# Mutating a minibinder against ISCU

The target is the iron-sulfur cluster assembly enzyme ISCU from Sauria.

Target sequence: MAALRASGVRAAVLLRPGLARPPPAAGYHEKVVDHYENPRNVGSLDKKAKNVGTGLVGAPACGDVMKLQVEVDENGKIIDARFKTFGCGSAIASSSLATEWVKGKTVDEALKIKNTDIAKELCLPPVKLHCSMLAEDAIKAALADYKLKQGPNPAGPEKSTASM

Starting binder: GEYADLIIEFKISNIKSEKDLIDAFFDEVDIIFGNREIYPDEKMKLTETSDGYYRISRSIWVKQ

Co-folded model of the target and the binder:
Amino acid sequence: MAALRASGVRAAVLLRPGLARPPPAAGYHEKVVDHYENPRNVGSLDKKAKNVGTGLVGAPACGDVMKLQVEVDENGKIIDARFKTFGCGSAIASSSLATEWVKGKTVDEALKIKNTDIAKELCLPPVKLHCSMLAEDAIKAALADYKLKQGPNPAGPEKSTASM
Amino acid sequence: GEYADLIIEFKISNIKSEKDLIDAFFDEVDIIFGNREIYPDEKMKLTETSDGYYRISRSIWVKQ
């Protein structure tokens, strides 16, 4: 049954009782399977909160989309990270691992995480390297969004005509 | 857990960019599933309906 949430949105979840859970795709390294079957930090944070940065990456037409969010404390430290990913097992594993790695890091430290580090940890084959790139891009987008929310540096702050 | 087909459609006139579509999609997923884990079995599919909606569809497994 379609559930109307807002004007211009139609949604349906059509249950198929009796069908088995889809198996993990063949050929994934055990670390990928672990993150696929036991993803870390699945969920969402309040995207409107000033201390939350949201990264939205991927392309619906290409079939992979990823949301990664970080909550940053007053000292610039990432204290929570959450993700949702629709994509292949390598994309899910890359975003799951990314949320683990950014927690506890400062914004500057998290920006140093590279797709090659993620790909090595998950033993991704060359054909799946783009999945780790999406995760790096998601981190960067979330941190850029966070930084933007902290206020633009005043682009013309020198309205120093206040006192004579 | 339950195996299901997920279909979410957004009126095209309400969507201003690809990023806006992704944002709306994840907002709707959050409404439907909250923090429940969803296990897609393939990449999501995007089509346009004849009555002016973007349609995103896929098979999923929802963990209880």

All structures and binding effects here are computed predictions, not laboratory measurements.

## 1. Binder position 37

Q: Loop residue E37 rests against target P39 and V42. What does E to P at position 37 do?

A: Predicted affinity increases, and this mutant becomes the working design. Proline keeps only the contact with target P39, so the benefit may come from a stiffer loop.

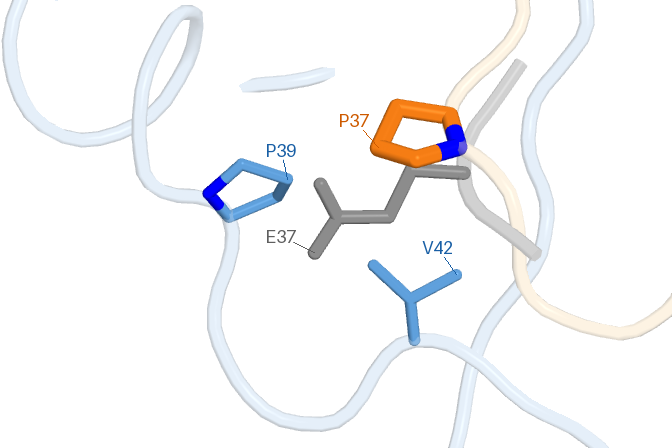
E to P at position 37, with the old side chain gray, the new one orange, and target P39 and V42 blue. Throughout, dashed lines are the polar contacts of just the one model drawn; the discussion ignores those that don't recur across predictions.

## 2. Binder position 8

Q: I8, in the first strand, only grazes target R10 and A11. How does I to V at position 8 fare?

A: It is predicted to be neutral and is not kept. Valine grazes the same residues, suggesting that the missing methyl group contributes little.

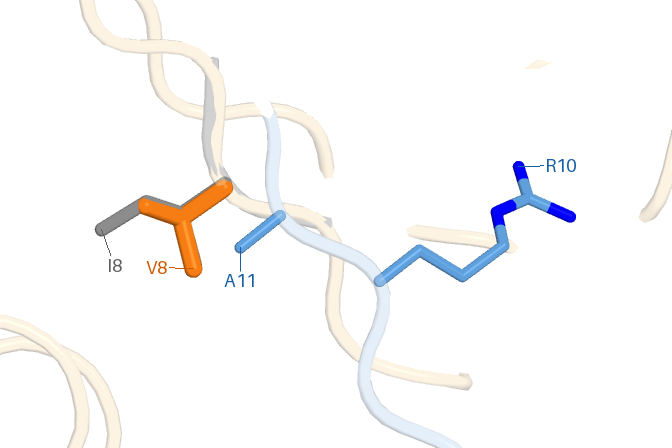
I to V at position 8, near target R10 and A11.

## 3. Binder position 41

Q: Loop residue D41 has no consistent target contact. What follows from D to E at position 41?

A: Predicted affinity is essentially unchanged, so D41 stays. The longer acid forms a salt bridge with target R21, but exposure to water may make this worth little.

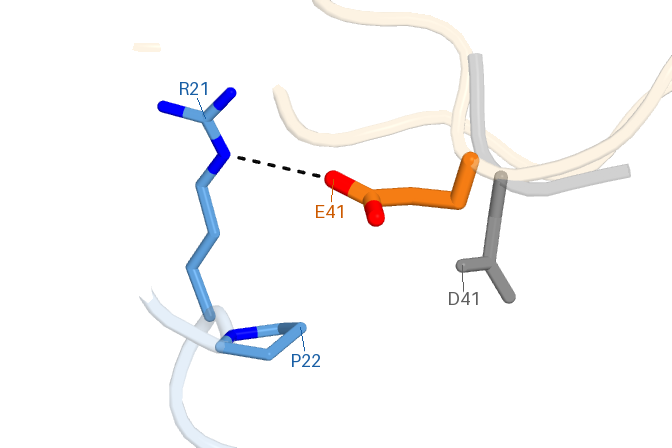
D to E at position 41, with target R21 and P22.

## 4. Binder position 4

Q: A4, in the first strand, touches target L15. What about A to Y at position 4?

A: The mutant outperforms in silico and becomes the working design. Tyrosine spans target V13, L14 and L15, probably burying greasy surface that alanine cannot reach.

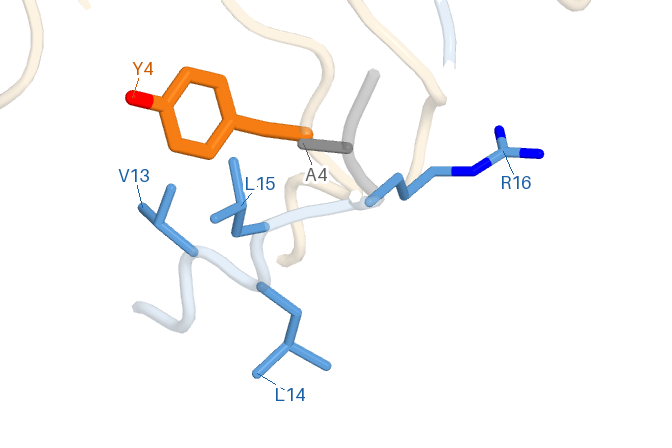
A to Y at position 4, with target V13, L14, L15 and R16.

## 5. Binder position 8

Q: I8 lightly brushes target V9, R10 and A11. What does I to W at position 8 do?

A: Predicted affinity decreases, and I8 stays. Tryptophan reaches target P60, while binder E18 and K19 lose target A59 and L56. The bulky ring may crowd the neighboring helix.

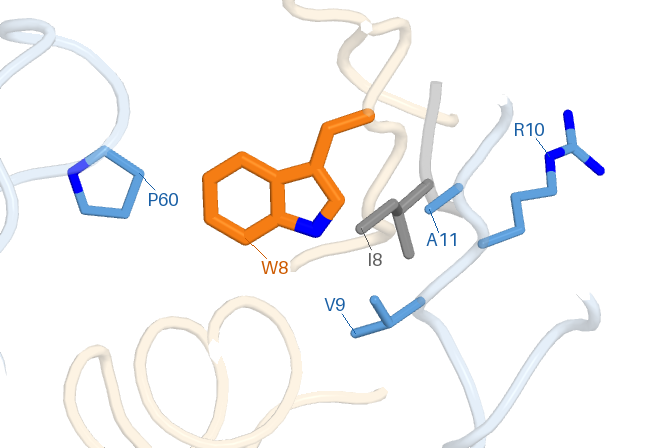
I to W at position 8, with target V9, R10, A11 and P60.

## 6. Binder position 28

Q: Helix residue E28 touches target V9 and forms a salt bridge with target R5. How does E to D at position 28 compare?

A: By the model, this mutant is less likely to bind, so it is dropped. Aspartate loses R5 and hardly meets V9, apparently too short despite having the same charge.

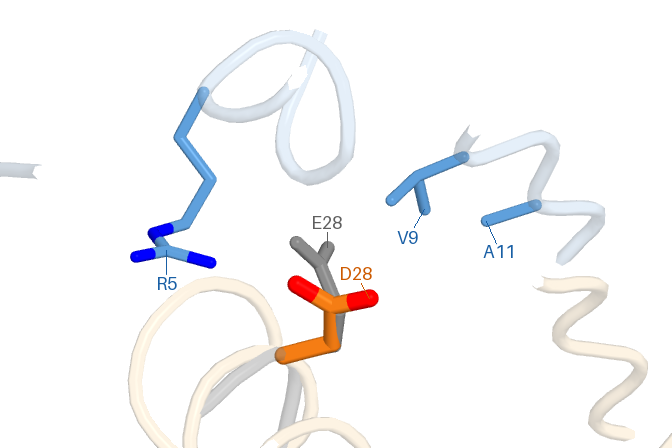
E to D at position 28, with target R5, V9 and A11.

## 7. Binder position 7

Q: I7, in the first strand, shares a backbone hydrogen bond with target A12. What happens with I to F at position 7?

A: The mutant performs about equally in silico and is not adopted. The bond persists and the ring lies against target A12 and L14, so the backbone may matter most here.

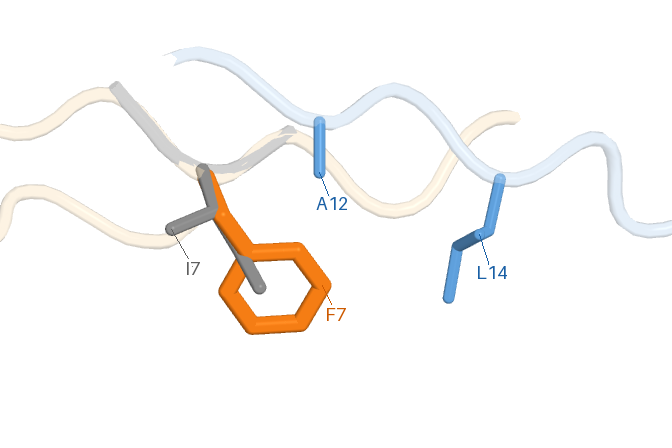
I to F at position 7, with target A12 and L14.

## 8. Binder position 39

Q: Y39, in the second strand, hydrogen-bonds to the backbone of target Y36 and nestles against target Y36 and I92. What does Y to A at position 39 do?

A: Predicted affinity decreases sharply, and Y39 stays. Alanine merely skims target R21. Losing both the ring and its hydroxyl probably removes an anchor.

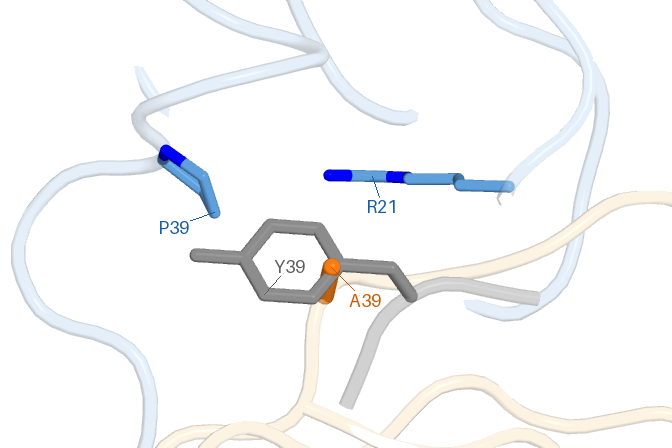
Y to A at position 39, with the old binder overlaid on the new pose, near target R21 and P39.

## 9. Binder position 40

Q: P40, in the second strand, sits against target F86. How does P to G at position 40 fare?

A: It is predicted to be strongly deleterious and is discarded. Glycine gains a backbone hydrogen bond with target G87 but loses F86. Proline's nonpolar ring and rigidity seem worth more.

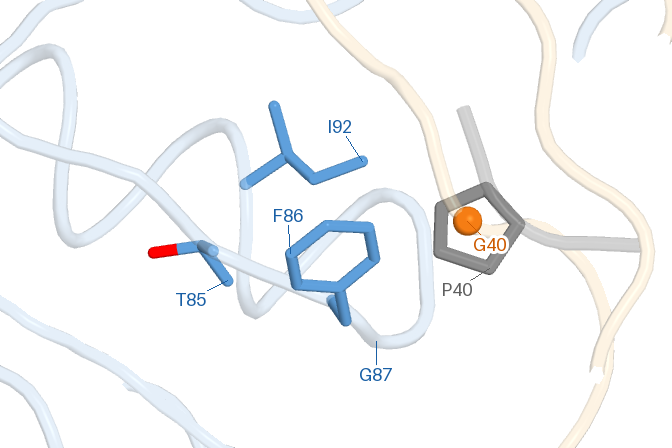
P to G at position 40, with target T85, F86, G87 and I92.

## 10. Binder position 6

Q: L6, in the first strand, makes glancing contact with target A12, V13 and F86. What follows from L to E at position 6?

A: The model finds this mutant far less likely to bind, so L6 stays. The binder shifts, glutamate meets target L15, and target R16 pairs with the backbone of binder D5 instead of Y3. A charge in these greasy surroundings may upset the strand pairing.

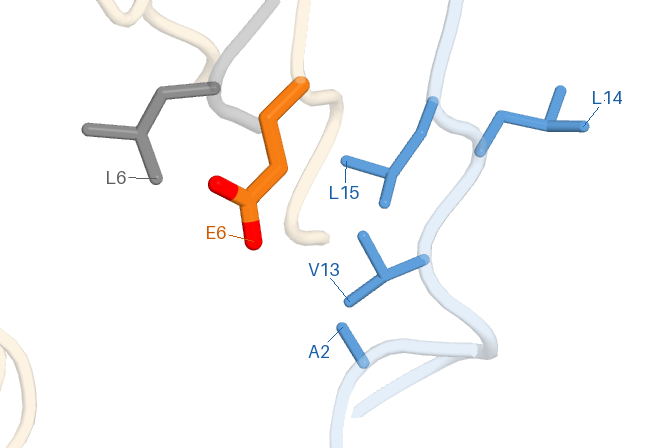
L to E at position 6, with the old binder overlaid on the new pose, near target A2, V13, L14 and L15.

## 11. Binder positions 4, 11 and 39

Q: Y4 covers target V13 to L15, K11 pairs with the backbone of target G8, and Y39 holds target Y36 and I92. What about Y to I at position 4, K to Q at position 11 and Y to M at position 39?

A: The mutant underperforms badly in silico and is dropped. I4 and Q11 preserve their contacts. M39 touches target Y36 and P39 but loses I92 and the hydrogen bond, a plausible cause that this combination cannot isolate.

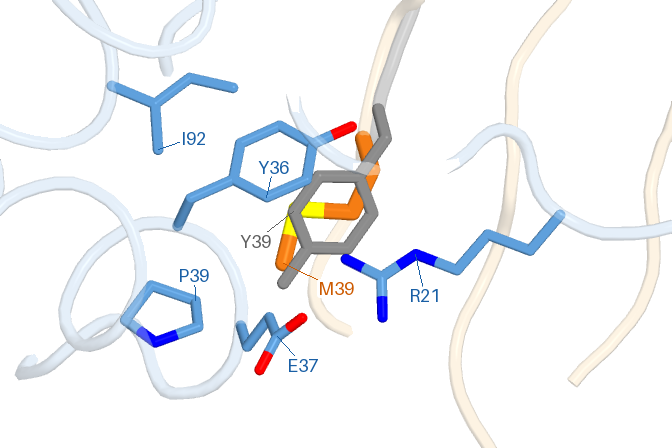
Y to M at position 39, with target R21, Y36, E37, P39 and I92.

## 12. Binder position 39

Q: Y39 contacts target Y36 and I92 and bonds to the Y36 backbone. What does Y to L at position 39 do alone?

A: Predicted affinity decreases, though less than with alanine, and Y39 stays. Leucine retains only the packing against Y36, suggesting that nonpolar bulk does just part of tyrosine's job.

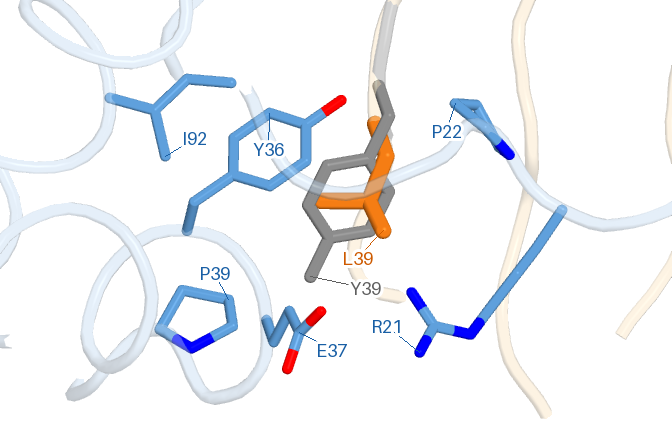
Y to L at position 39, with target R21, P22, Y36, E37, P39 and I92.

## 13. Binder position 30

Q: Helix residue D30 hydrogen-bonds to target S44 and forms salt bridges with target K67 and K84. How does D to H at position 30 compare?

A: It is predicted to be deleterious and is not kept. Histidine leans on S44 and K84 without those polar bonds. The lysines likely favor a negative partner.

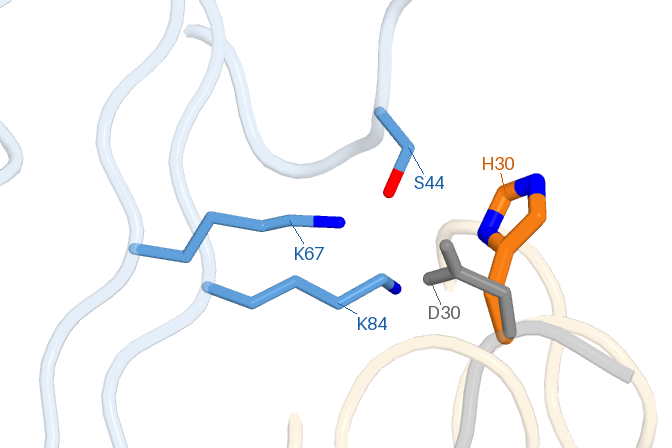
D to H at position 30, with target S44, K67 and K84.

## 14. Binder positions 5, 36 and 61

Q: Strand residue D5 pairs with the backbone of target L14 and forms a salt bridge with target R16. Loop residue R36 grazes target V42, and W61, in the last strand, touches target R21. What follows from D to Y at position 5, R to V at position 36 and W to D at position 61?

A: Predicted affinity decreases greatly, and none is kept. Y5 retains the backbone bond but loses the salt bridge, V36 has no lasting contact, and D61 gains a salt bridge with R21. The lost R16 bridge may contribute, but the effects cannot be separated.

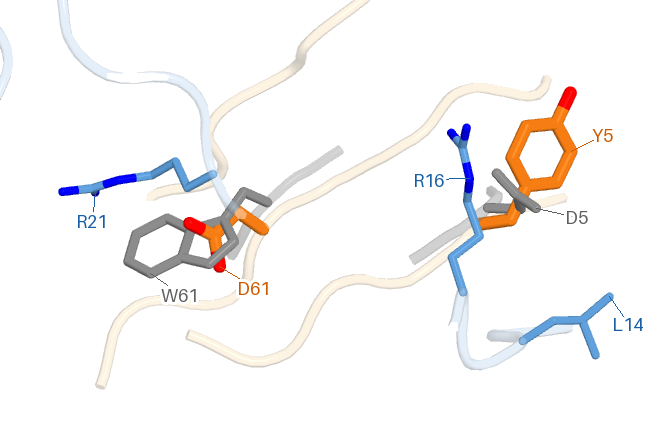
D to Y at position 5 and W to D at position 61, with target L14, R16 and R21.

## 15. Binder positions 19, 23 and 39

Q: Helix residues K19 and D23 touch target L56, D23 forms a salt bridge with target K47, and Y39 holds target Y36 and I92. What about K to Q at position 19, D to E at position 23 and Y to V at position 39?

A: This mutant is much less likely to bind, by the model, and is discarded. Q19 bonds to the L56 backbone, and E23 preserves aspartate's contacts. V39 touches target R21 and Y36 without the hydrogen bond or I92, so losing tyrosine is a likely but unproven cause.

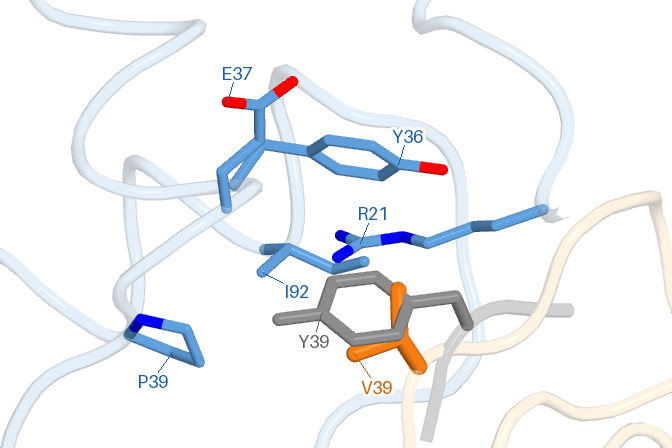
Y to V at position 39, with target R21, Y36, E37, P39 and I92.

## 16. Binder position 35

Q: Loop residue N35 lies against target G43. What does N to E at position 35 do?

A: It is predicted to be highly deleterious, so N35 stays. Glutamate still touches G43, and binder Y39 takes over target P39 from binder P37. These contacts do not explain so large an effect.

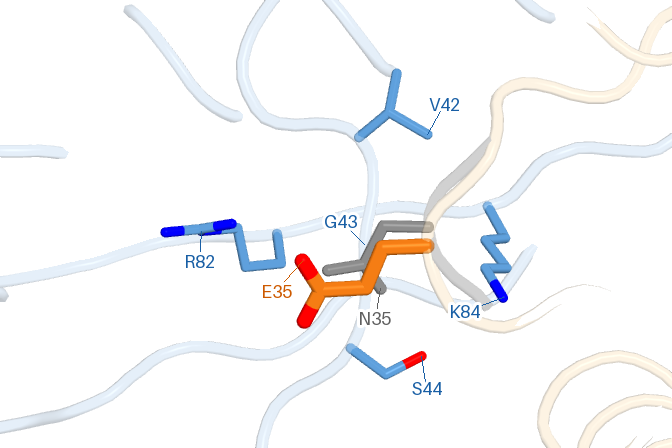
N to E at position 35, with target V42, G43, S44, R82 and K84.

## 17. Binder positions 22, 58 and 61

Q: Helix residue I22 touches target L56, P60 and V65. In the last strand, R58 bonds to the backbone of target G63 and meets target F86, while W61 touches target R21. What follows from I to M at position 22, R to D at position 58 and W to Y at position 61?

A: Predicted affinity increases, and this mutant becomes the working design. M22 adds target V57 and G58 to isoleucine's contacts, D58 loses the bond and only brushes F86, and Y61 keeps R21. Flexible methionine may fit better, but no mutation can be credited alone.

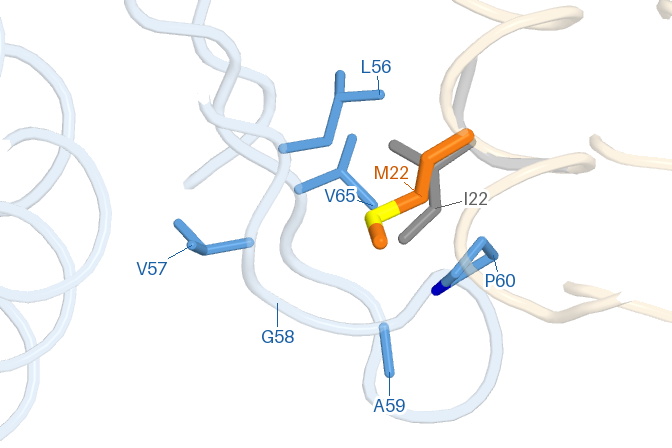
I to M at position 22, with target L56, V57, G58, A59, P60 and V65.

## The final design

The best design carries Y4, M22, P37, D58 and Y61, and far outperforms the starting binder in silico.

Final binder: GEYYDLIIEFKISNIKSEKDLMDAFFDEVDIIFGNRPIYPDEKMKLTETSDGYYRISDSIYVKQ

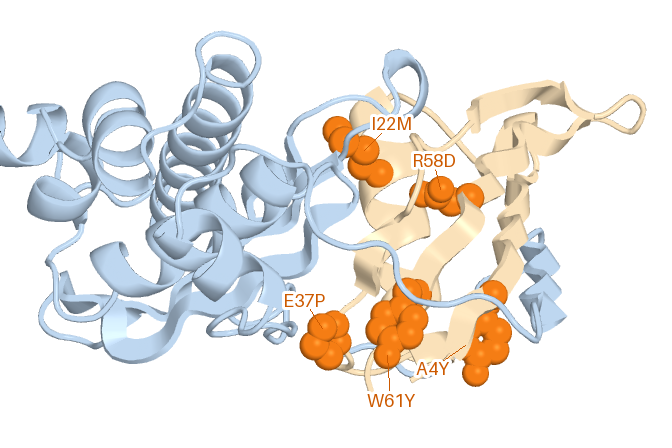
The final complex, with the target pale blue, the binder pale orange and the mutated side chains as orange spheres.

## What ISCU wants from a binder

The predictions favor a first strand that pairs with the target backbone from G8 to R16, with a large side chain such as Y4 covering target V13 to L15. Nonpolar binder residues M22, F25, F26 and V29 cover the target surface around L56, P60, V65 and F86, although their individual contributions are not isolated.

The model also prefers tyrosine at binder position 39 to bond with target Y36, proline at 37 and 40, and asparagine at 35. Acids suit position 30, facing target K67 and K84, and position 28, where glutamate's length reaches target R5.

The predictions argue against an acid at binder position 6 or 35, tryptophan at 8, glycine at 40, and nonaromatic replacements for Y39. Extra contacts alone, as with F7 or E41, need not raise predicted affinity.